# Substitutions in a nanobody against a bacterial PIN domain-containing protein

Target, a bacterial PIN domain-containing protein: MSQLLLDTHSFLWWLENDAALGERARAEIACAENPVFVSAASFWEIGTKRSPGKLEAPGDLQDVLSEDNFLGLPLQVAHAALAGVLPLHHRGPFDRMLVAQSMIEDLPLVTADRQLHVYDIPILDACS

Starting nanobody, numbered sequentially along the chain: EVQLLESGGGEVQPGGSLRLSCAASGFTVSDSFMHWYRQAPGKQREWVSTIVKDGNAGYASSVKGRFTISRDNAKNTLYLQMSSLRAEDTAVYYCAKVARGSSGYDSTYYWGQGTLVTVKP

Folding the sequences together gives this model.
Amino acid sequence: MSQLLLDTHSFLWWLENDAALGERARAEIACAENPVFVSAASFWEIGTKRSPGKLEAPGDLQDVLSEDNFLGLPLQVAHAALAGVLPLHHRGPFDRMLVAQSMIEDLPLVTADRQLHVYDIPILDACS
Amino acid sequence: EVQLLESGGGEVQPGGSLRLSCAASGFTVSDSFMHWYRQAPGKQREWVSTIVKDGNAGYASSVKGRFTISRDNAKNTLYLQMSSLRAEDTAVYYCAKVARGSSGYDSTYYWGQGTLVTVKP
């Protein structure tokens, strides 16, 4: 039982019913015991990348949160401040923001990116 | 030591209202995500509502529009205002806060003792 934070790809895989999202991860996200969060940073990432065609996503993402009982997680100054000083490890600003939110808010991160383990946060493998 | 104490449960007719309270000690409620859960007899415990640190709130679809989570920081107390109650809302209601998970993604929760809400058929 956990309060889960989805990374951007895990959120999109859920929405698309994509097989890349593993059965265990899907079961945990669907579990009625687990509040599920999607960061404002993920909406920003999707908007930024969808406009130039780098990422395909549904057009009505805010309605999707309501339909799936997911909670939007706002960005706060503390999140941004920590994200700005995290070791880079060649991670982009969206990933570092999600890591900072995971650390500050005690949110296990659902991600397929094994390189995020370097930040010593609790991770649910999205492909498990 | 973190402690959570729920109160305000009782019997109510369909369409009625109740306000649940959760008195917290050992931490500040506004410094944590605070949750309400419920467990009906013979069923798995389910998430009802969450309030995050800045006051934004989310709800399970089964209660959205009927329940409101709130807090009083001066009293260090979490609330659940329940309206338009239905028979399927009959459950023991728990307030909860996540402690830190040990390894991997699993979390430990602090729980209150629960307060029973019964909506007569």

All structures and effects on binding are computed predictions, not laboratory measurements.

(1) The first candidate combines F33Q, T50L and G104Y. Binder Phe33, in CDR1, lies against target Phe37, Leu73, Glu105 and Leu107; Thr50, in CDR2, meets target Leu71; Gly104, in CDR3, grazes target Pro122. Together the substitutions are predicted to impair binding severely, leaving no reliable binding mode. Removing a ring from a largely nonpolar patch may contribute, but no substitution is isolated.

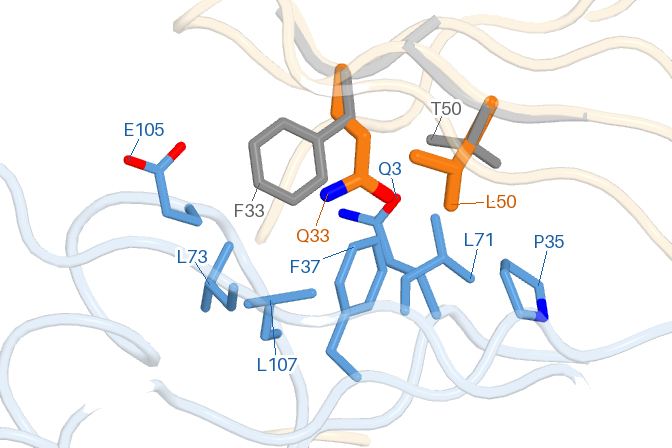
F33Q and T50L overlaid on the baseline pose near target Phe37, Leu71 and Leu73, with old side chains gray, new ones orange and target residues blue. Each close-up shows one of several predicted models, with close polar atoms joined by dashes; a bond that most other predictions lack is treated as absent in the text.

(2) V98G, Y105G and Y109F alter CDR3. Val98 rests on target Gln3, and Tyr105 contacts target Ser2, Arg24, Pro108 and Leu124. Tyr109 touches target Met1 and hydrogen-bonds to the Gln3 backbone. Predicted binding is greatly impaired, with no dependable pose. The glycines plausibly cost packing and loosen the loop, while phenylalanine lacks a hydrogen-bonding hydroxyl.

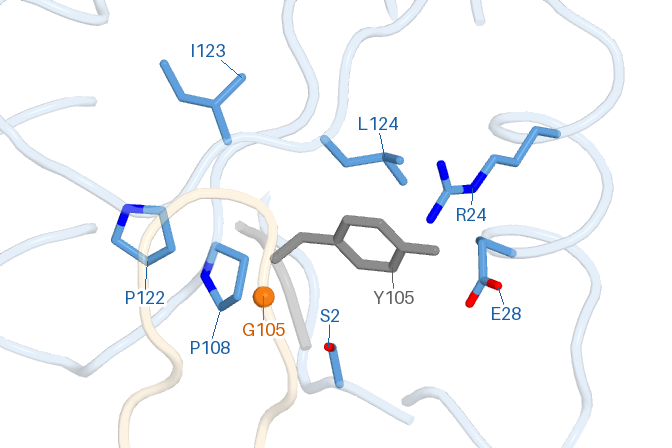
Y105G overlaid on the baseline pose near target Arg24, Pro108 and Leu124.

(3) D54N neutralizes a CDR2 aspartate that lightly touches target Pro74 and Gln76. It is predicted to impair binding. The nanobody docks differently, with Asn54 brushing target Pro87; these sparse contacts do not explain the shift.

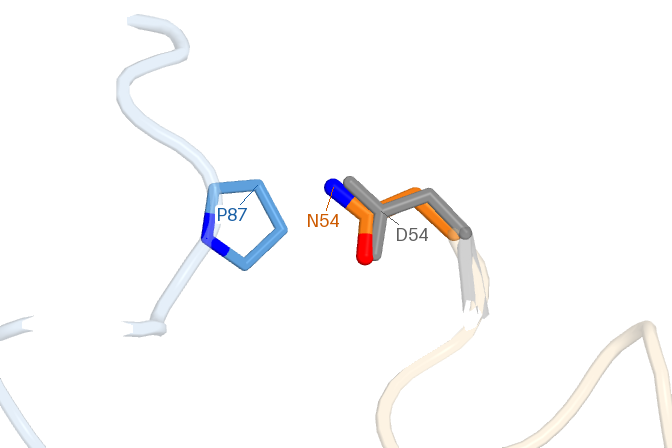
D54N near target Pro87, with the baseline overlaid on the candidate's pose.

(4) G104S adds a small polar side chain where glycine grazes target Pro122. The candidate is predicted to improve binding and becomes the baseline. Ser104 makes the same faint contact, and binder Arg100 loses a hydrogen bond to the backbone of target Met103. The contacts do not explain the gain, although serine may restrain the loop.

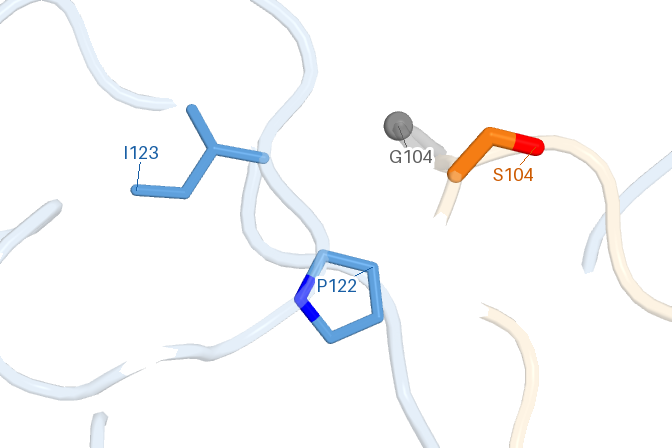
G104S beside target Pro122 and Ile123.

(5) Y109T shortens the residue that touches target Met1 and bonds to the Gln3 backbone. The substitution is predicted to impair binding sharply, and the complex cannot be modeled with confidence. Threonine is probably too short to preserve contacts on which this baseline relies.

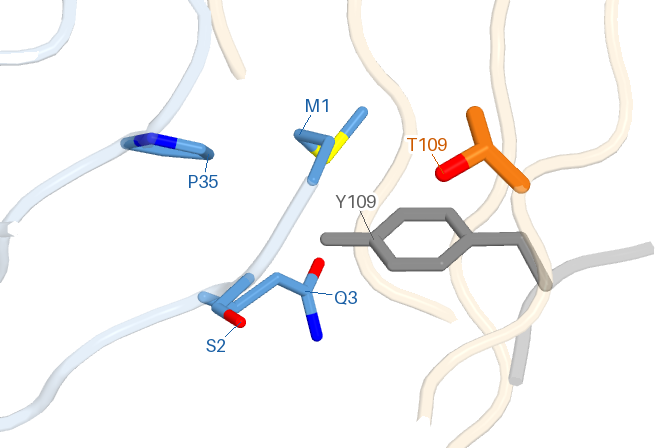
Y109T beside target Met1, Ser2, Gln3 and Pro35.

(6) T50M lengthens the CDR2 side chain resting on target Leu71. A large impairment of binding is predicted, with no reliable placement. Leucine here also accompanies a loss in candidate 1, suggesting little room beyond threonine, even beside a hydrophobic partner.

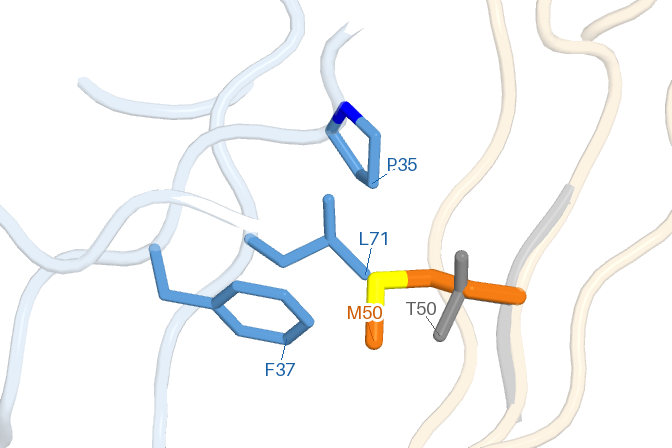
T50M overlaid on the baseline pose near target Pro35, Phe37 and Leu71.

(7) S107I replaces a CDR3 serine whose backbone hydrogen-bonds to that of target Met1. This is predicted to impair binding severely, and the docking becomes uncertain. A bulky, branched side chain may obstruct the close approach that backbone pairing requires.

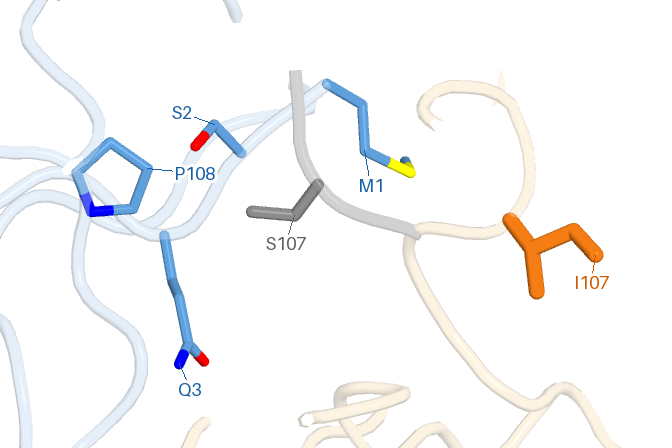
S107I overlaid on the baseline pose near target Met1, Ser2 and Pro108.

(8) Y109L puts an aliphatic residue in place of the tyrosine contacting target Met1 and Gln3. Modeled binding is strongly impaired, and no convincing pose emerges. In this background, hydrophobicity alone apparently cannot replace the ring and its hydrogen bond.

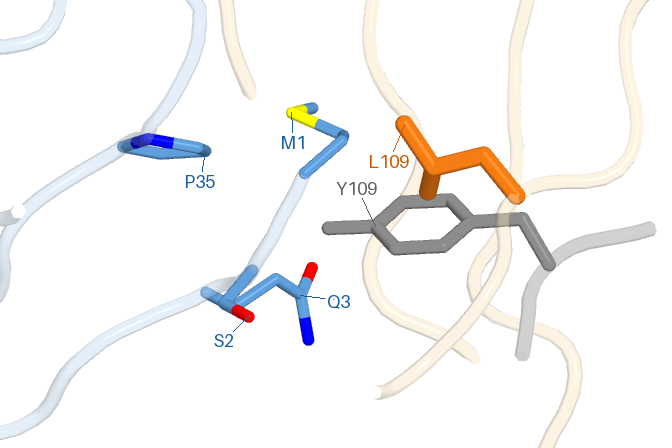
Y109L beside target Met1, Ser2, Gln3 and Pro35.

(9) K53R, D106I and Y109W come together. Lys53, in CDR2, forms a salt bridge with target Glu105; Asp106, in CDR3, hydrogen-bonds to the backbone of target Met1; Tyr109 contacts target Met1 and Gln3. The combination is predicted to improve binding, and all three enter the baseline. Arg53 keeps the bridge and adds a hydrogen bond to target Gln76, while Ile106 only skims target Met1 and Ser2. Trp109 now bonds to the Met1 backbone and covers target Met1, Gln3 and Pro35, and binder His35 also reaches Pro35. The broader ring and arginine's extra donors may both help, but their contributions cannot be separated.

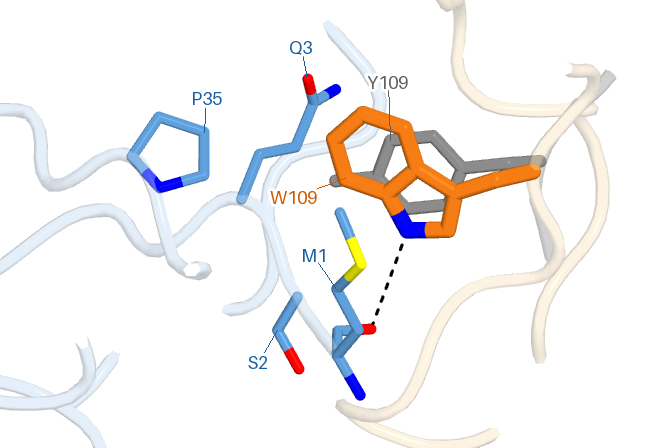
Y109W beside target Met1, Ser2, Gln3 and Pro35.

(10) V52I adds one carbon to a CDR2 residue lying against target Phe37. Binding is predicted to improve, so the substitution is carried forward. Ile52 touches both Phe37 and target Pro74, while binder Asn56 loses contact with Pro74 and its hydrogen bond to the target Gly72 backbone. Fuller nonpolar packing probably outweighs those losses.

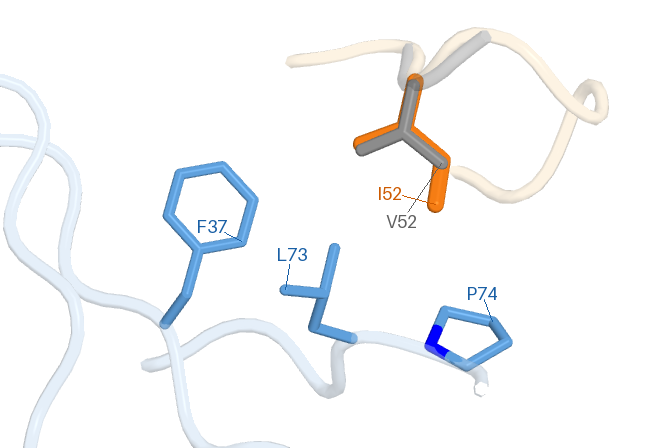
V52I beside target Phe37, Leu73 and Pro74.

(11) This candidate carries V98H, G101H and I106V. Val98 meets target Gln3, Gly101 has no persistent partner, and Ile106 skims target Met1 and Ser2. The set is predicted to impair binding greatly and yields no trustworthy complex. Either histidine might crowd or reshape CDR3, but the cause is unresolved.

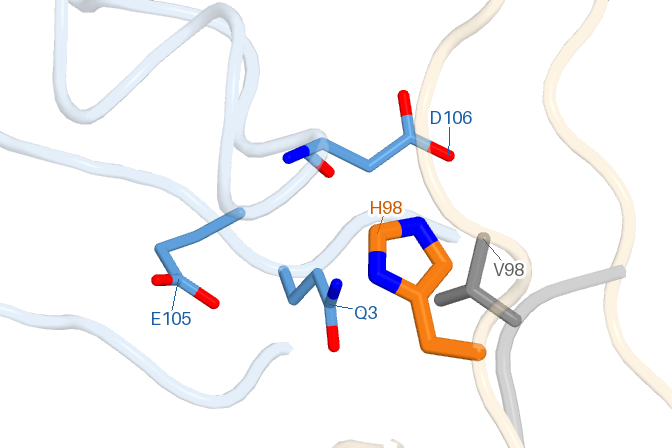
V98H overlaid on the baseline pose near target Gln3, Glu105 and Asp106.

(12) Y105E replaces a tyrosine that lies across target Arg24, Glu28, Pro108 and Leu124 and hydrogen-bonds to Arg24 and Ser2. The substitution is predicted to impair binding. Glu105 of the binder keeps the backbone bond to Ser2 and forms a salt bridge with Arg24, but the packing disappears, and binder His35 and Ser61 also lose contacts. A charge pair seems a poor exchange for the ring's broad surface.

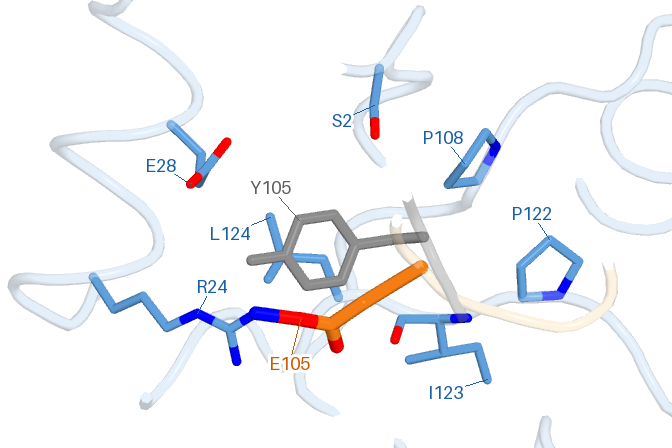
Y105E beside target Arg24, Glu28, Pro108 and Leu124.

(13) F33L, S104T and Y105V change the phenylalanine on target Phe37, Leu73, Glu105 and Leu107, the serine near target Pro122, and the tyrosine beside target Arg24. Predicted binding is impaired. Leu33 retains only Phe37 and Leu107, and neither Thr104 nor Val105 holds a lasting contact. Other contacts rearrange, with binder Ser103 now bonding to target Asp120. Reduced aromatic packing is a likely cause, though it cannot be assigned to one site.

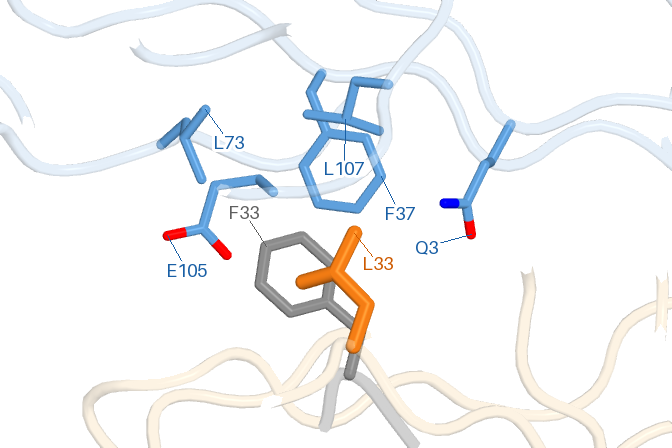
F33L beside target Phe37, Leu73, Glu105 and Leu107.

(14) G58A, Y105R and I106L affect a CDR2 glycine grazing target Leu71, the tyrosine on target Arg24, and the isoleucine near target Met1 and Ser2. They are predicted to impair binding heavily, leaving the pose undetermined. Repulsion between binder Arg105 and target Arg24 is one possible factor.

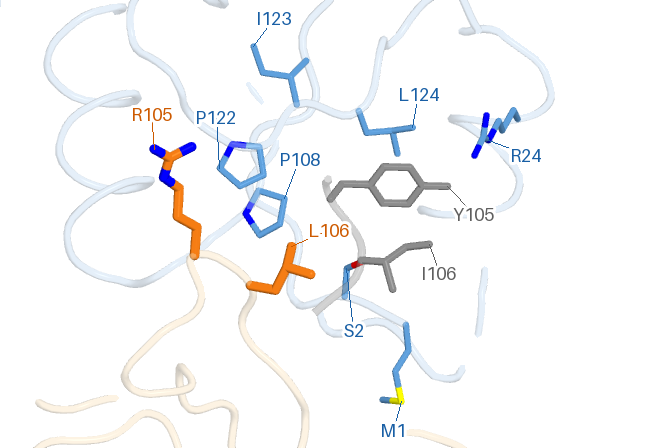
Y105R and I106L overlaid on the baseline pose near target Met1, Ser2 and Arg24.

(15) D54S removes the charge next to target Pro74 and Gln76. Predicted binding is essentially unchanged, and the baseline stands. Ser54 keeps both light contacts, although binder Gln44 and Trp109 lose packing against target Glu33 and Gln3, respectively. The charge appears dispensable here, so its removal alone is unlikely to explain candidate 3.

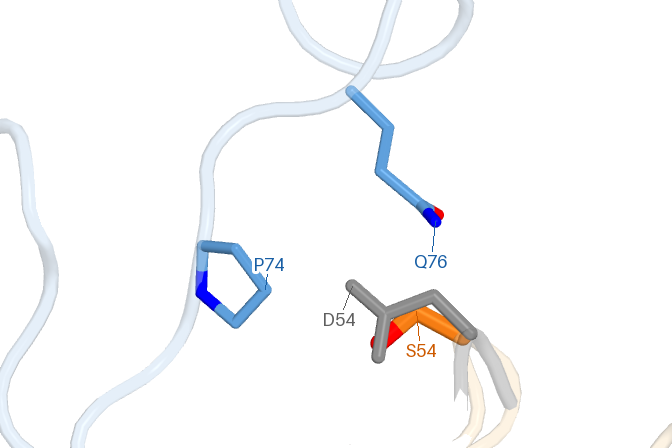
D54S beside target Pro74 and Gln76.

(16) S104M places a long nonpolar side chain where serine brushes target Pro122. It is predicted to impair binding severely. Met104 settles against target Asp120 and Pro122, but binder Tyr105 loses its backbone bond to target Ser2, binder Arg45 its salt bridge to target Glu33, and binder His35 its contact with target Pro35. The local gain probably shifts the nanobody away from more valuable interactions.

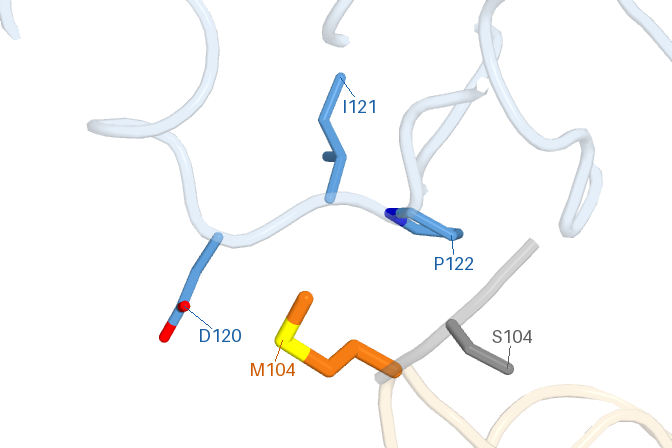
S104M near target Asp120 and Pro122, with the baseline overlaid on the candidate's pose.

(17) I52L, S102L and W109V are combined. Ile52 contacts target Phe37 and Pro74, Ser102 in CDR3 grazes target Pro122, and Trp109 covers target Met1, Ser2, Gln3 and Pro35. Binding is predicted to stay about the same, and the baseline is retained. Leu52 keeps both partners, Val109 keeps only packing with Met1, and Leu102 gains target Asp106 and Pro108. That new packing may offset the lost ring, which is evidently not required in every background.

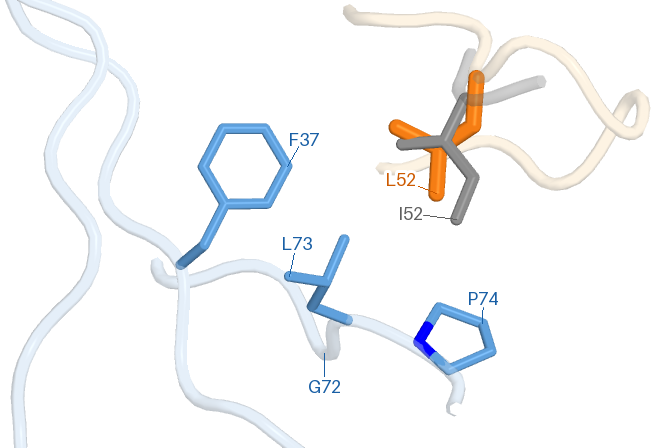
I52L beside target Phe37, Gly72, Leu73 and Pro74.

(18) S104R, Y105E and S107I replace the serine near target Pro122, the tyrosine on target Arg24, and the serine paired with target Met1. The candidate is predicted to impair binding greatly. Arg104 meets target Asp120, Ile107 moves to target Pro122, and binder Glu105 lies near the like-charged Asp120. Binder Arg45 also loses its salt bridge. CDR3 appears to have slipped off the target's N-terminus.

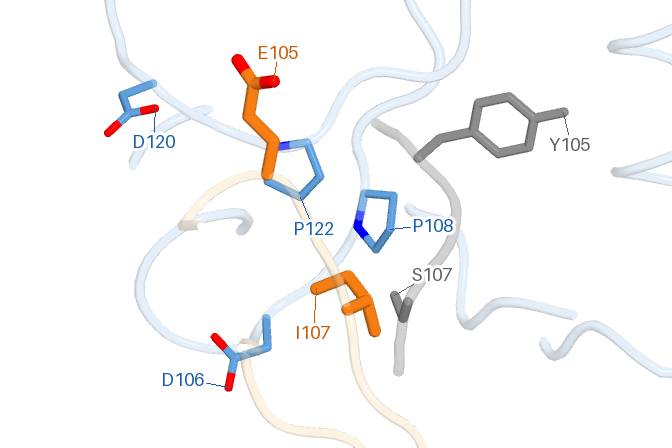
Y105E and S107I near target Asp120 and Pro122, with the baseline overlaid on the candidate's pose.

The best design is candidate 10, which carries V52I, K53R, G104S, D106I and Y109W. It is predicted to improve binding greatly over the start, and its interface is modeled with confidence.

Final sequence: EVQLLESGGGEVQPGGSLRLSCAASGFTVSDSFMHWYRQAPGKQREWVSTIIRDGNAGYASSVKGRFTISRDNAKNTLYLQMSSLRAEDTAVYYCAKVARGSSSYISTWYWGQGTLVTVKP

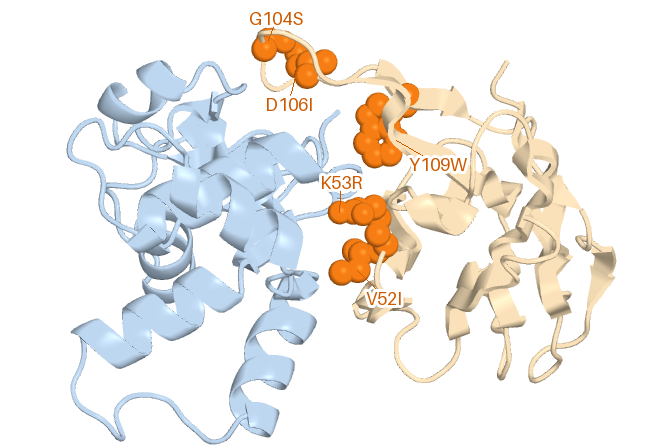
The final complex, with the target pale blue, the binder pale orange and the substituted side chains as orange spheres.

The predictions favor a binder with broad aromatic contacts: Phe33 on the target's Phe37, Leu73 and Leu107 patch, and Tyr105 across target Arg24, Glu28, Pro108 and Leu124. At the target's N-terminus they favor a small Ser107 for backbone pairing and a hydrogen-bonding aromatic at binder position 109, although valine is tolerated alongside Leu52 and Leu102. In CDR2 they favor a compact Thr50, a nonpolar Ile52 reaching target Phe37 and Pro74, and a positive residue at 53 facing target Glu105. Framework Tyr37, Gln44, Arg45, Trp47, Ser61 and Trp111 complete the interface around target Met1, Glu33, Asn69 and Leu71, but are never varied. The predictions disfavor charged replacements for binder Tyr105, added bulk at 50 or 107, and the tested residues larger than serine at 104, where new local contacts can cost established ones elsewhere.